# Designing a minibinder against NADH dehydrogenase 1 beta subcomplex subunit 7

The target was a tetrapod NADH dehydrogenase [ubiquinone] 1 beta subcomplex subunit 7, an accessory subunit of mitochondrial complex I.

Target sequence: MMIATHQQMNDAQIPYKFRDYCAHHYIMWMKCKRDTYPFSIRGCKHEAHEWQYCEHLDYVMRMKEFERERRLLSRKKRIEEQAKIAIET

Starting binder, 88 residues: SKKLLKLIKNPLEEIEEMIEEMEKGGYSEEELDYLIDTAEIPYFYIIRKRDKAKDPSFSEEAPYLKDYKKYAKIAKKLLKKLKKLKNN

Here is the predicted structure of the unmutated complex.
Amino acid sequence: MMIATHQQMNDAQIPYKFRDYCAHHYIMWMKCKRDTYPFSIRGCKHEAHEWQYCEHLDYVMRMKEFERERRLLSRKKRIEEQAKIAIET
Amino acid sequence: SKKLLKLIKNPLEEIEEMIEEMEKGGYSEEELDYLIDTAEIPYFYIIRKRDKAKDPSFSEEAPYLKDYKKYAKIAKKLLKKLKKLKNN
């Protein structure tokens, strides 16, 4: 599922906290910053946006999965509680 | 914007509620491991947002720096509680 390989991240010396699904966007942003120094803020606006957007989408997707799993866990616990009550009566 | 902060706040509140349920007992180690893994997601997202808020490349994040610091502390506290439950 990761687009950037382990070696690509090591070669770019990415901090551990940015070694996620969006690491390839971070790498491209870092390269752009080096290539446009000292005008990287204006020069790399697209690359910065692409990284930020990727992390936003990844986060939203993961939290929707959590919401879904929580509902399934809640349903499972209700079924178990109902079965427990039935045994006691 | 306020929508973004809710995307951080709401999952943290849900995780906190699940921890309170788990503290009453009746949890499995698998459920605990799942919740720890899940809680790391907002924690690292907030840390990245905090760092972006300090970076001139992401000036739109700067107004929310205090909020990101606040939620980072909350997320770290929740992770600490979960890891403590696992070690009991």

The site was long and mostly helical, running from target W29 and W51 past Y59, M63 and F66 to K77, with K17, F18 and D20 contributed by a loop. The binder met it with two helices and the loop following helix 2. Every structure and binding outcome here was computed, and none was measured experimentally.

Each design was made from the template, meaning the best design up to that point, and compared with it. Substitutions always refer to the binder.

## Helix 2 and the following loop

The first design was Y45I/F58Q. Binder Y45, on helix 2, had rested against target Y59, while binder F58, in the loop, had nestled among target W29, A48, W51 and Q52. The result was a far poorer predicted binder, with no reliable placement on the target. Two aromatic rings had gone at once, so this design could not say which loss mattered.

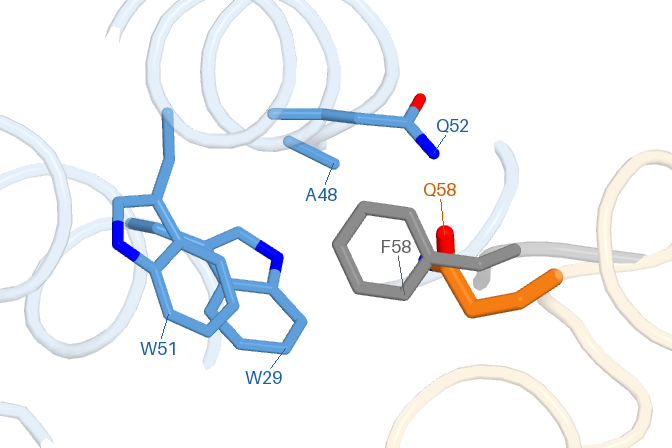
F58Q, overlaid on the template's pose, beside target W29, A48, W51 and Q52, with the old side chain gray, the new one orange and target residues blue. Dashes in these pictures mark polar contacts in a single prediction; the text counts only contacts that most of the models share.

P56Y replaced a loop proline that had touched target I41. This was a far poorer predicted binder, and its position on the target was uncertain. Proline restricts the backbone, so it may have shaped the loop; alternatively, tyrosine may have been too bulky here.

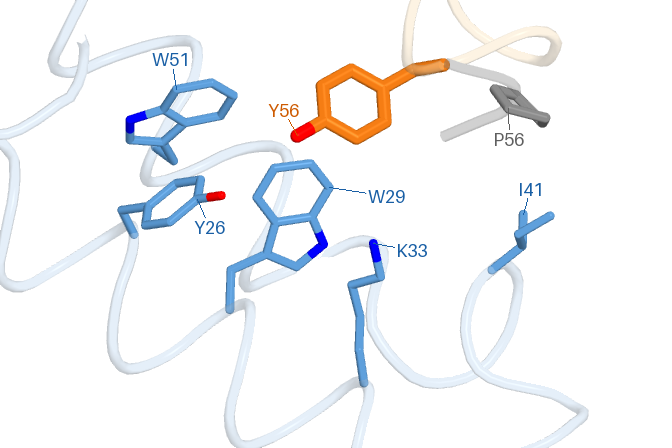
P56Y with target Y26, W29, K33, I41 and W51.

Y45I was then made alone, changing only the ring that lay against target Y59. It too gave a far poorer predicted binder without a dependable pose, so it would have sufficed to spoil the first design. Isoleucine is hydrophobic, but it probably could not replace the reach and flat face of tyrosine.

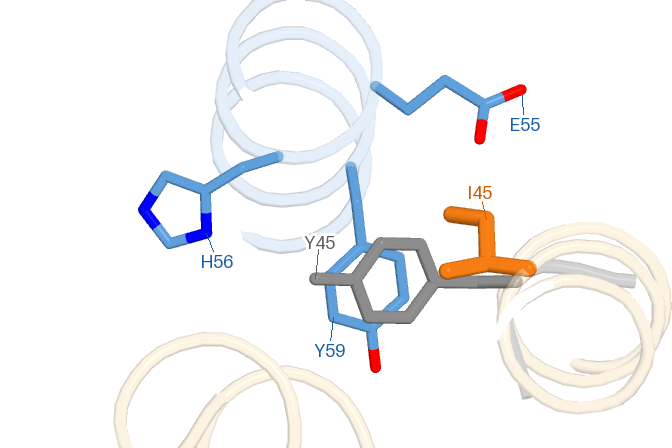
Y45I, overlaid on the template's pose, with target E55, H56 and Y59.

D55E lengthened a loop aspartate that had leaned on target W29. The design was about as good a predicted binder as the template and was not kept. The glutamate only grazed target K33, while binder Y45 gained contact with target E55, and binder E60 and E61 made new contacts with target Q52. Either the W29 contact was worth little or these gains offset it.

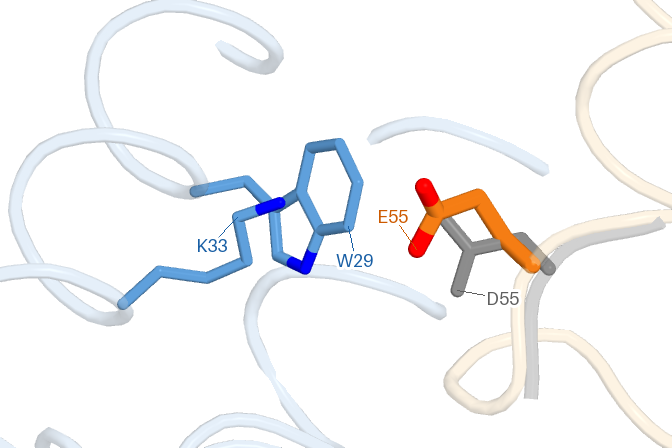
D55E with target W29 and K33.

## Charged positions along the interface

In E21Y/E61K, binder E21 on helix 1 had lacked a steady partner, whereas binder E61 in the loop had hydrogen-bonded to target Q52. The pair made a poorer predicted binder. The tyrosine reached target K77, but the lysine found no lasting contact. Binder K52 also lost its salt bridge to target E55, although binder F44, R48 and K52 picked up other contacts. The lost polar interactions may have outweighed the gains, but neither substitution was tested alone.

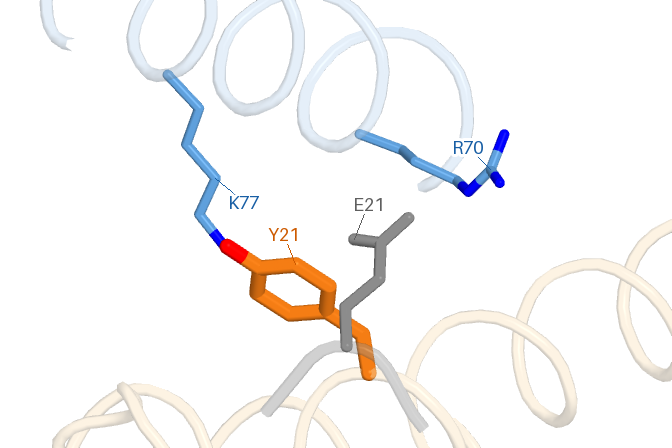
E21Y with target R70 and K77.

L35Q/R48P altered helix 2 twice. Binder L35 had only brushed target F66, while binder R48 had lain against target F18 and E55 and formed salt bridges with D20 and E55. A far poorer predicted binder resulted, with no trustworthy pose. Proline removes the charge and tends to break helices, making it the likelier cause, though L35Q could have contributed.

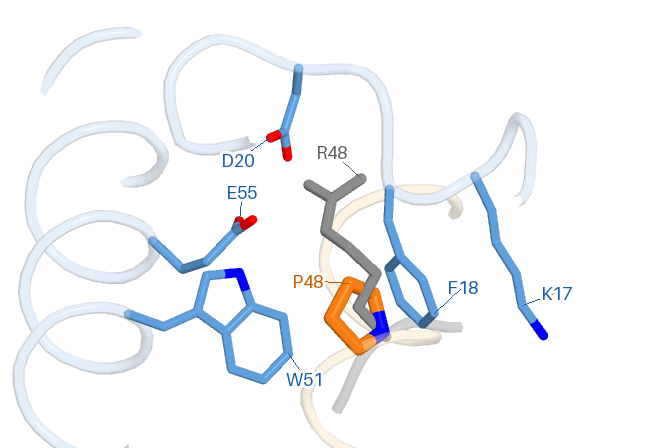
R48P with target K17, F18, D20, W51 and E55.

E21D/R48I shortened the unpartnered binder glutamate and exchanged the same salt-bridging arginine for a hydrophobic residue. This design was also a far poorer predicted binder. The aspartate remained without a steady contact. The isoleucine touched target F18, W51 and E55, but the pose shifted and binder K52 lost its contacts with target W51 and E55. Both designs lacking R48 suggested that the acidic target residues here favor a positive partner, although each carried a second substitution.

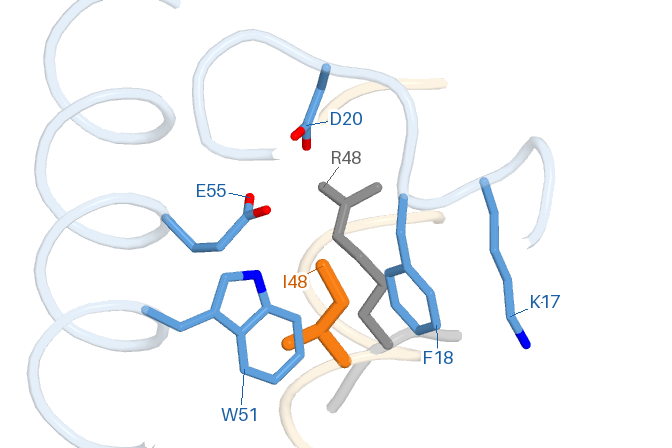
R48I with target K17, F18, D20, W51 and E55.

## The surfaces around target W51 and Y59

F58S put a small polar residue in place of the loop ring that had sat among target W29, A48, W51 and Q52. On its own, it produced a far poorer predicted binder that could not be placed with confidence. Serine presumably left the space between the two target tryptophans unfilled.

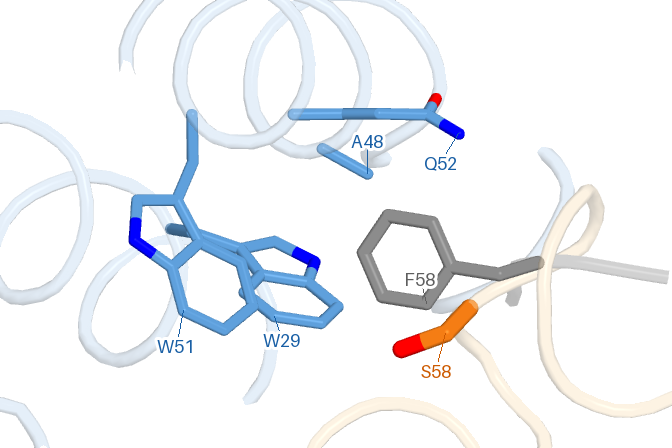
F58S with target W29, A48, W51 and Q52.

I41Q/F58P changed that ring again, together with binder I41 on helix 2, which had contacted target Y59, R62 and M63. Here too the outcome was a far poorer predicted binder with an unresolved pose. Losing the phenylalanine could have been enough, so little was learned about glutamine at position 41.

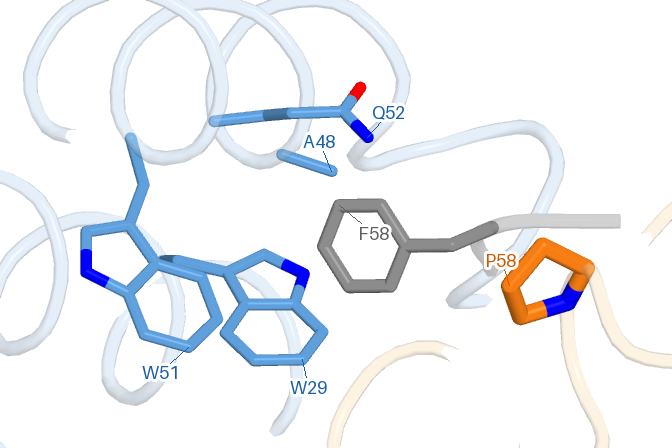
F58P, overlaid on the template's pose, with target W29, A48, W51 and Q52.

In I8Y/D51I, binder I8 on helix 1 had made only glancing contact with target Y59, and binder D51 on helix 2 had formed a salt bridge with target K17. The combination was a far poorer predicted binder, and no convincing pose emerged. The lost charge pair, crowding by the tyrosine, or both might have been responsible.

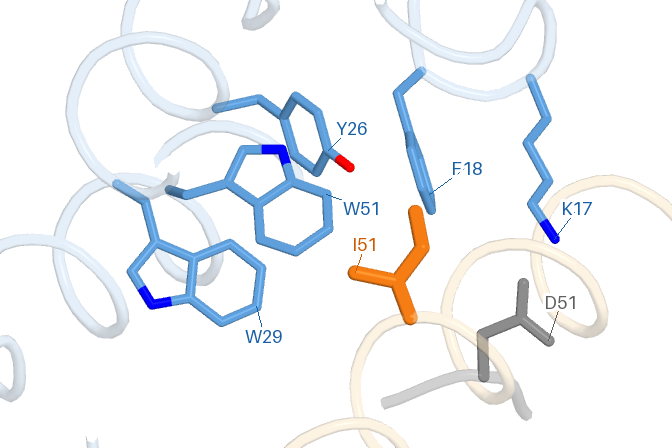
D51I, overlaid on the template's pose, with target K17, F18, Y26, W29 and W51.

F58R offered target W29 and W51 an arginine in place of the phenyl ring that had touched them. It was a far poorer predicted binder, again lacking a reliable pose. Arginine can stack on tryptophan, but this pocket apparently preferred an uncharged aromatic group, in keeping with the glutamine, serine and proline variants.

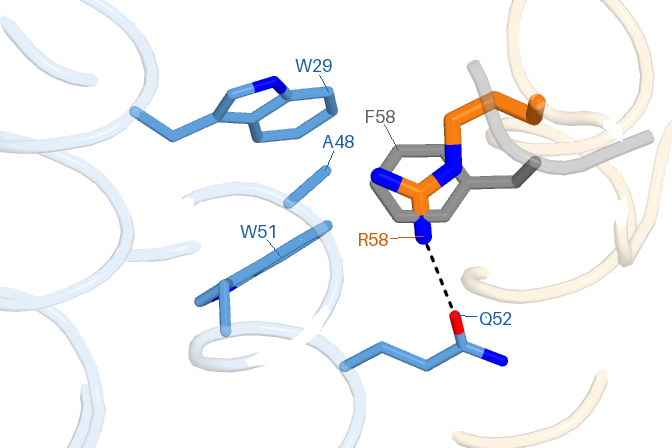
F58R with target W29, A48, W51 and Q52.

Y45R made a similar exchange on helix 2, at the tyrosine resting on target Y59. The design came out a far poorer predicted binder, its placement uncertain. Since neither a branched hydrocarbon nor a long cation had served, the aromatic ring itself probably mattered.

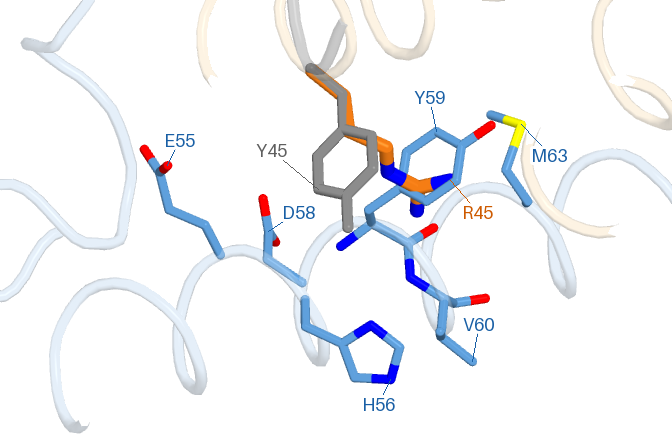
Y45R, overlaid on the template's pose, with target E55, H56, D58, Y59, V60 and M63.

## Helix 2 along the target's helical face

I41L rearranged the branching of the binder side chain that had touched target Y59, R62 and M63. It was neither a clearly better nor a clearly poorer predicted binder, and the template stood. Leucine kept R62 and M63 but lost Y59, suggesting that this particular contact was dispensable.

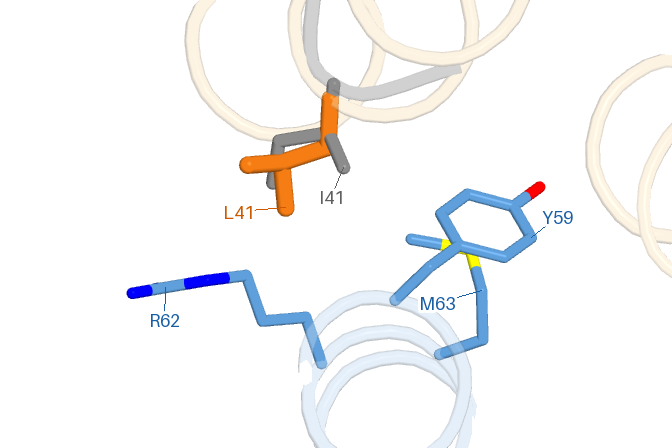
I41L with target Y59, R62 and M63.

I41Y put a larger, aromatic residue against the same target patch. This made a comparable predicted binder and was not retained either. Tyrosine also contacted target R62 and M63, while binder F44 gained target Y16 and K17, and binder Y45 gained target E55. The position seemed to accept varied shapes, and the extra contacts brought no evident benefit.

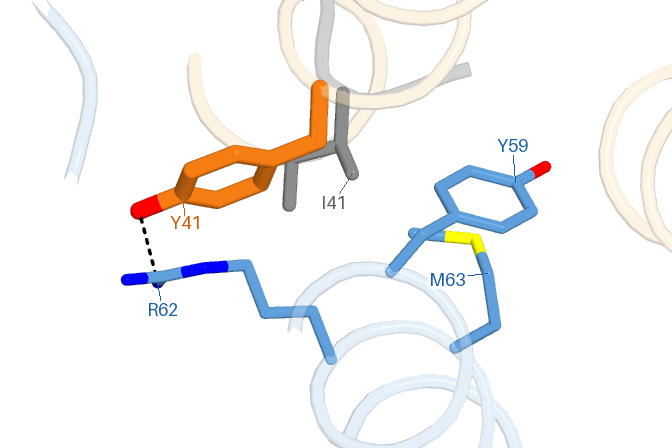
I41Y with target Y59, R62 and M63.

K52Q neutralized a helix 2 lysine that had lain against target W51 and formed a salt bridge with target E55. The design was a better predicted binder and became the template. The glutamine kept the W51 contact and hydrogen-bonded to the target's own Q52, and binder E60 gained a hydrogen bond to target H49. A neutral amide, able both to donate and to accept hydrogen bonds, may have suited this spot better, particularly with binder R48 already available to pair with target E55.

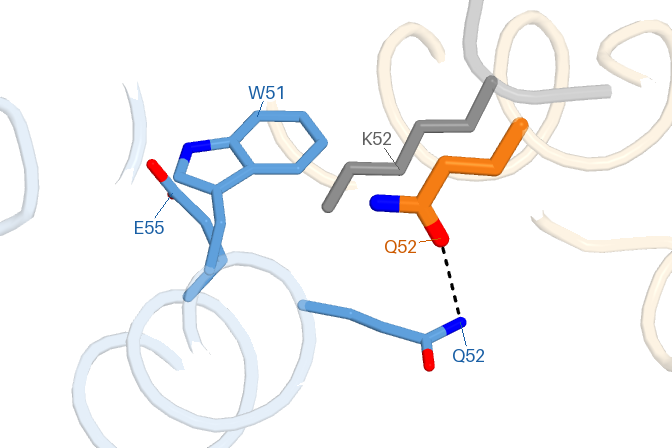
K52Q with target W51, Q52 and E55.

## Helices 1 and 2 together

L7I/I41W was made on the K52Q template. Binder L7 on helix 1 had formed a backbone hydrogen bond to target Y59, and binder I41 had contacted target Y59, R62 and M63. This was a poorer predicted binder. The new isoleucine merely skimmed target H56, the tryptophan retained only Y59, and binder Y45 lost a hydrogen bond to target H56. Tryptophan may have exceeded the room that accommodated leucine and tyrosine, but the change at position 7 could equally have been at fault.

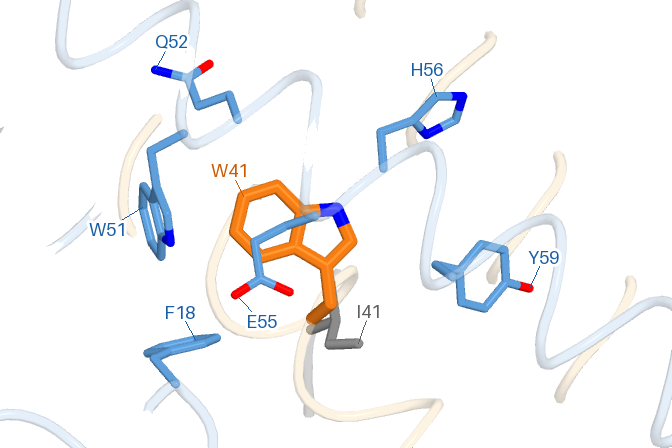
I41W, with the template overlaid on the new pose, beside target F18, W51, Q52, E55, H56 and Y59.

E14Q/P42V was also built on K52Q. Binder E14 on helix 1 had touched target F66 and R70 while sitting near the like-charged target E67. Binder P42 on helix 2 had contacted target Y59 and M63. Together the substitutions gave a better predicted binder, and both were kept.

The glutamine preserved the F66 and R70 contacts and hydrogen-bonded to target E67, while the valine touched only target M63. The backbone of binder G26 gained a hydrogen bond to target K77, and binder E31 gained contact with target L73 and a salt bridge to K77. Binder E17 lost its salt bridge to target R70, and binder I41 lost target M63. Relieving charge repulsion and removing a proline from a helix were both plausible benefits, but their shares could not be separated.

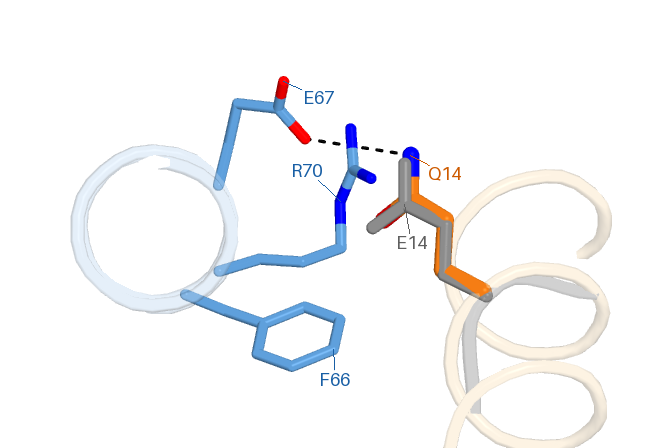
E14Q with target F66, E67 and R70.

## What the target wants

The best design overall was E14Q/P42V/K52Q, a far better predicted binder than the starting design, with a confidently modelled interface.

Final sequence: SKKLLKLIKNPLEQIEEMIEEMEKGGYSEEELDYLIDTAEIVYFYIIRKRDQAKDPSFSEEAPYLKDYKKYAKIAKKLLKKLKKLKNN

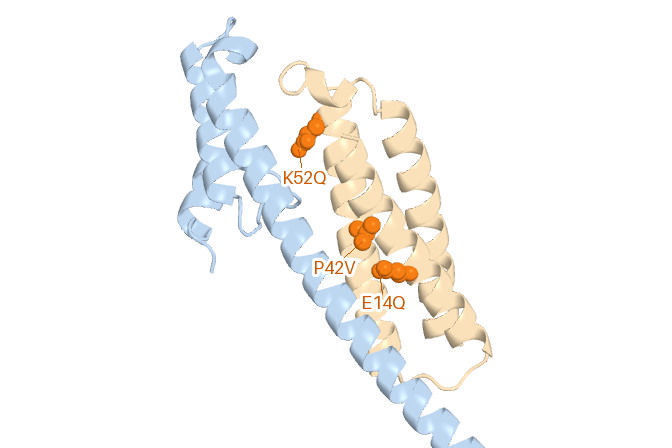
The final complex, with the target pale blue, the binder pale orange and the side chains that differ from the start as orange spheres.

The predictions favored two aromatic anchors on the binder: F58 among target W29, A48, W51 and Q52, and Y45 against target H56 and Y59. They also favored proline at binder position 56, beside target I41. Binder P11, I15, M18, L35, T38 and V42 covered target M63 and F66, though none was varied alone. Binder position 41 tolerated isoleucine, leucine or tyrosine.

Among polar residues, the predictions favored glutamine at binder position 52, facing target W51 and Q52, and probably at position 14, beside target E67. With less direct evidence, they supported keeping binder R48 near target E55, binder D51 near target K17, and binder E61 near target Q52.

They argued against trading either aromatic anchor for a small, aliphatic or charged residue, and against tyrosine at binder position 56. More tentatively, they discouraged proline within helix 2, tryptophan at binder position 41, and an acidic side chain next to target E67.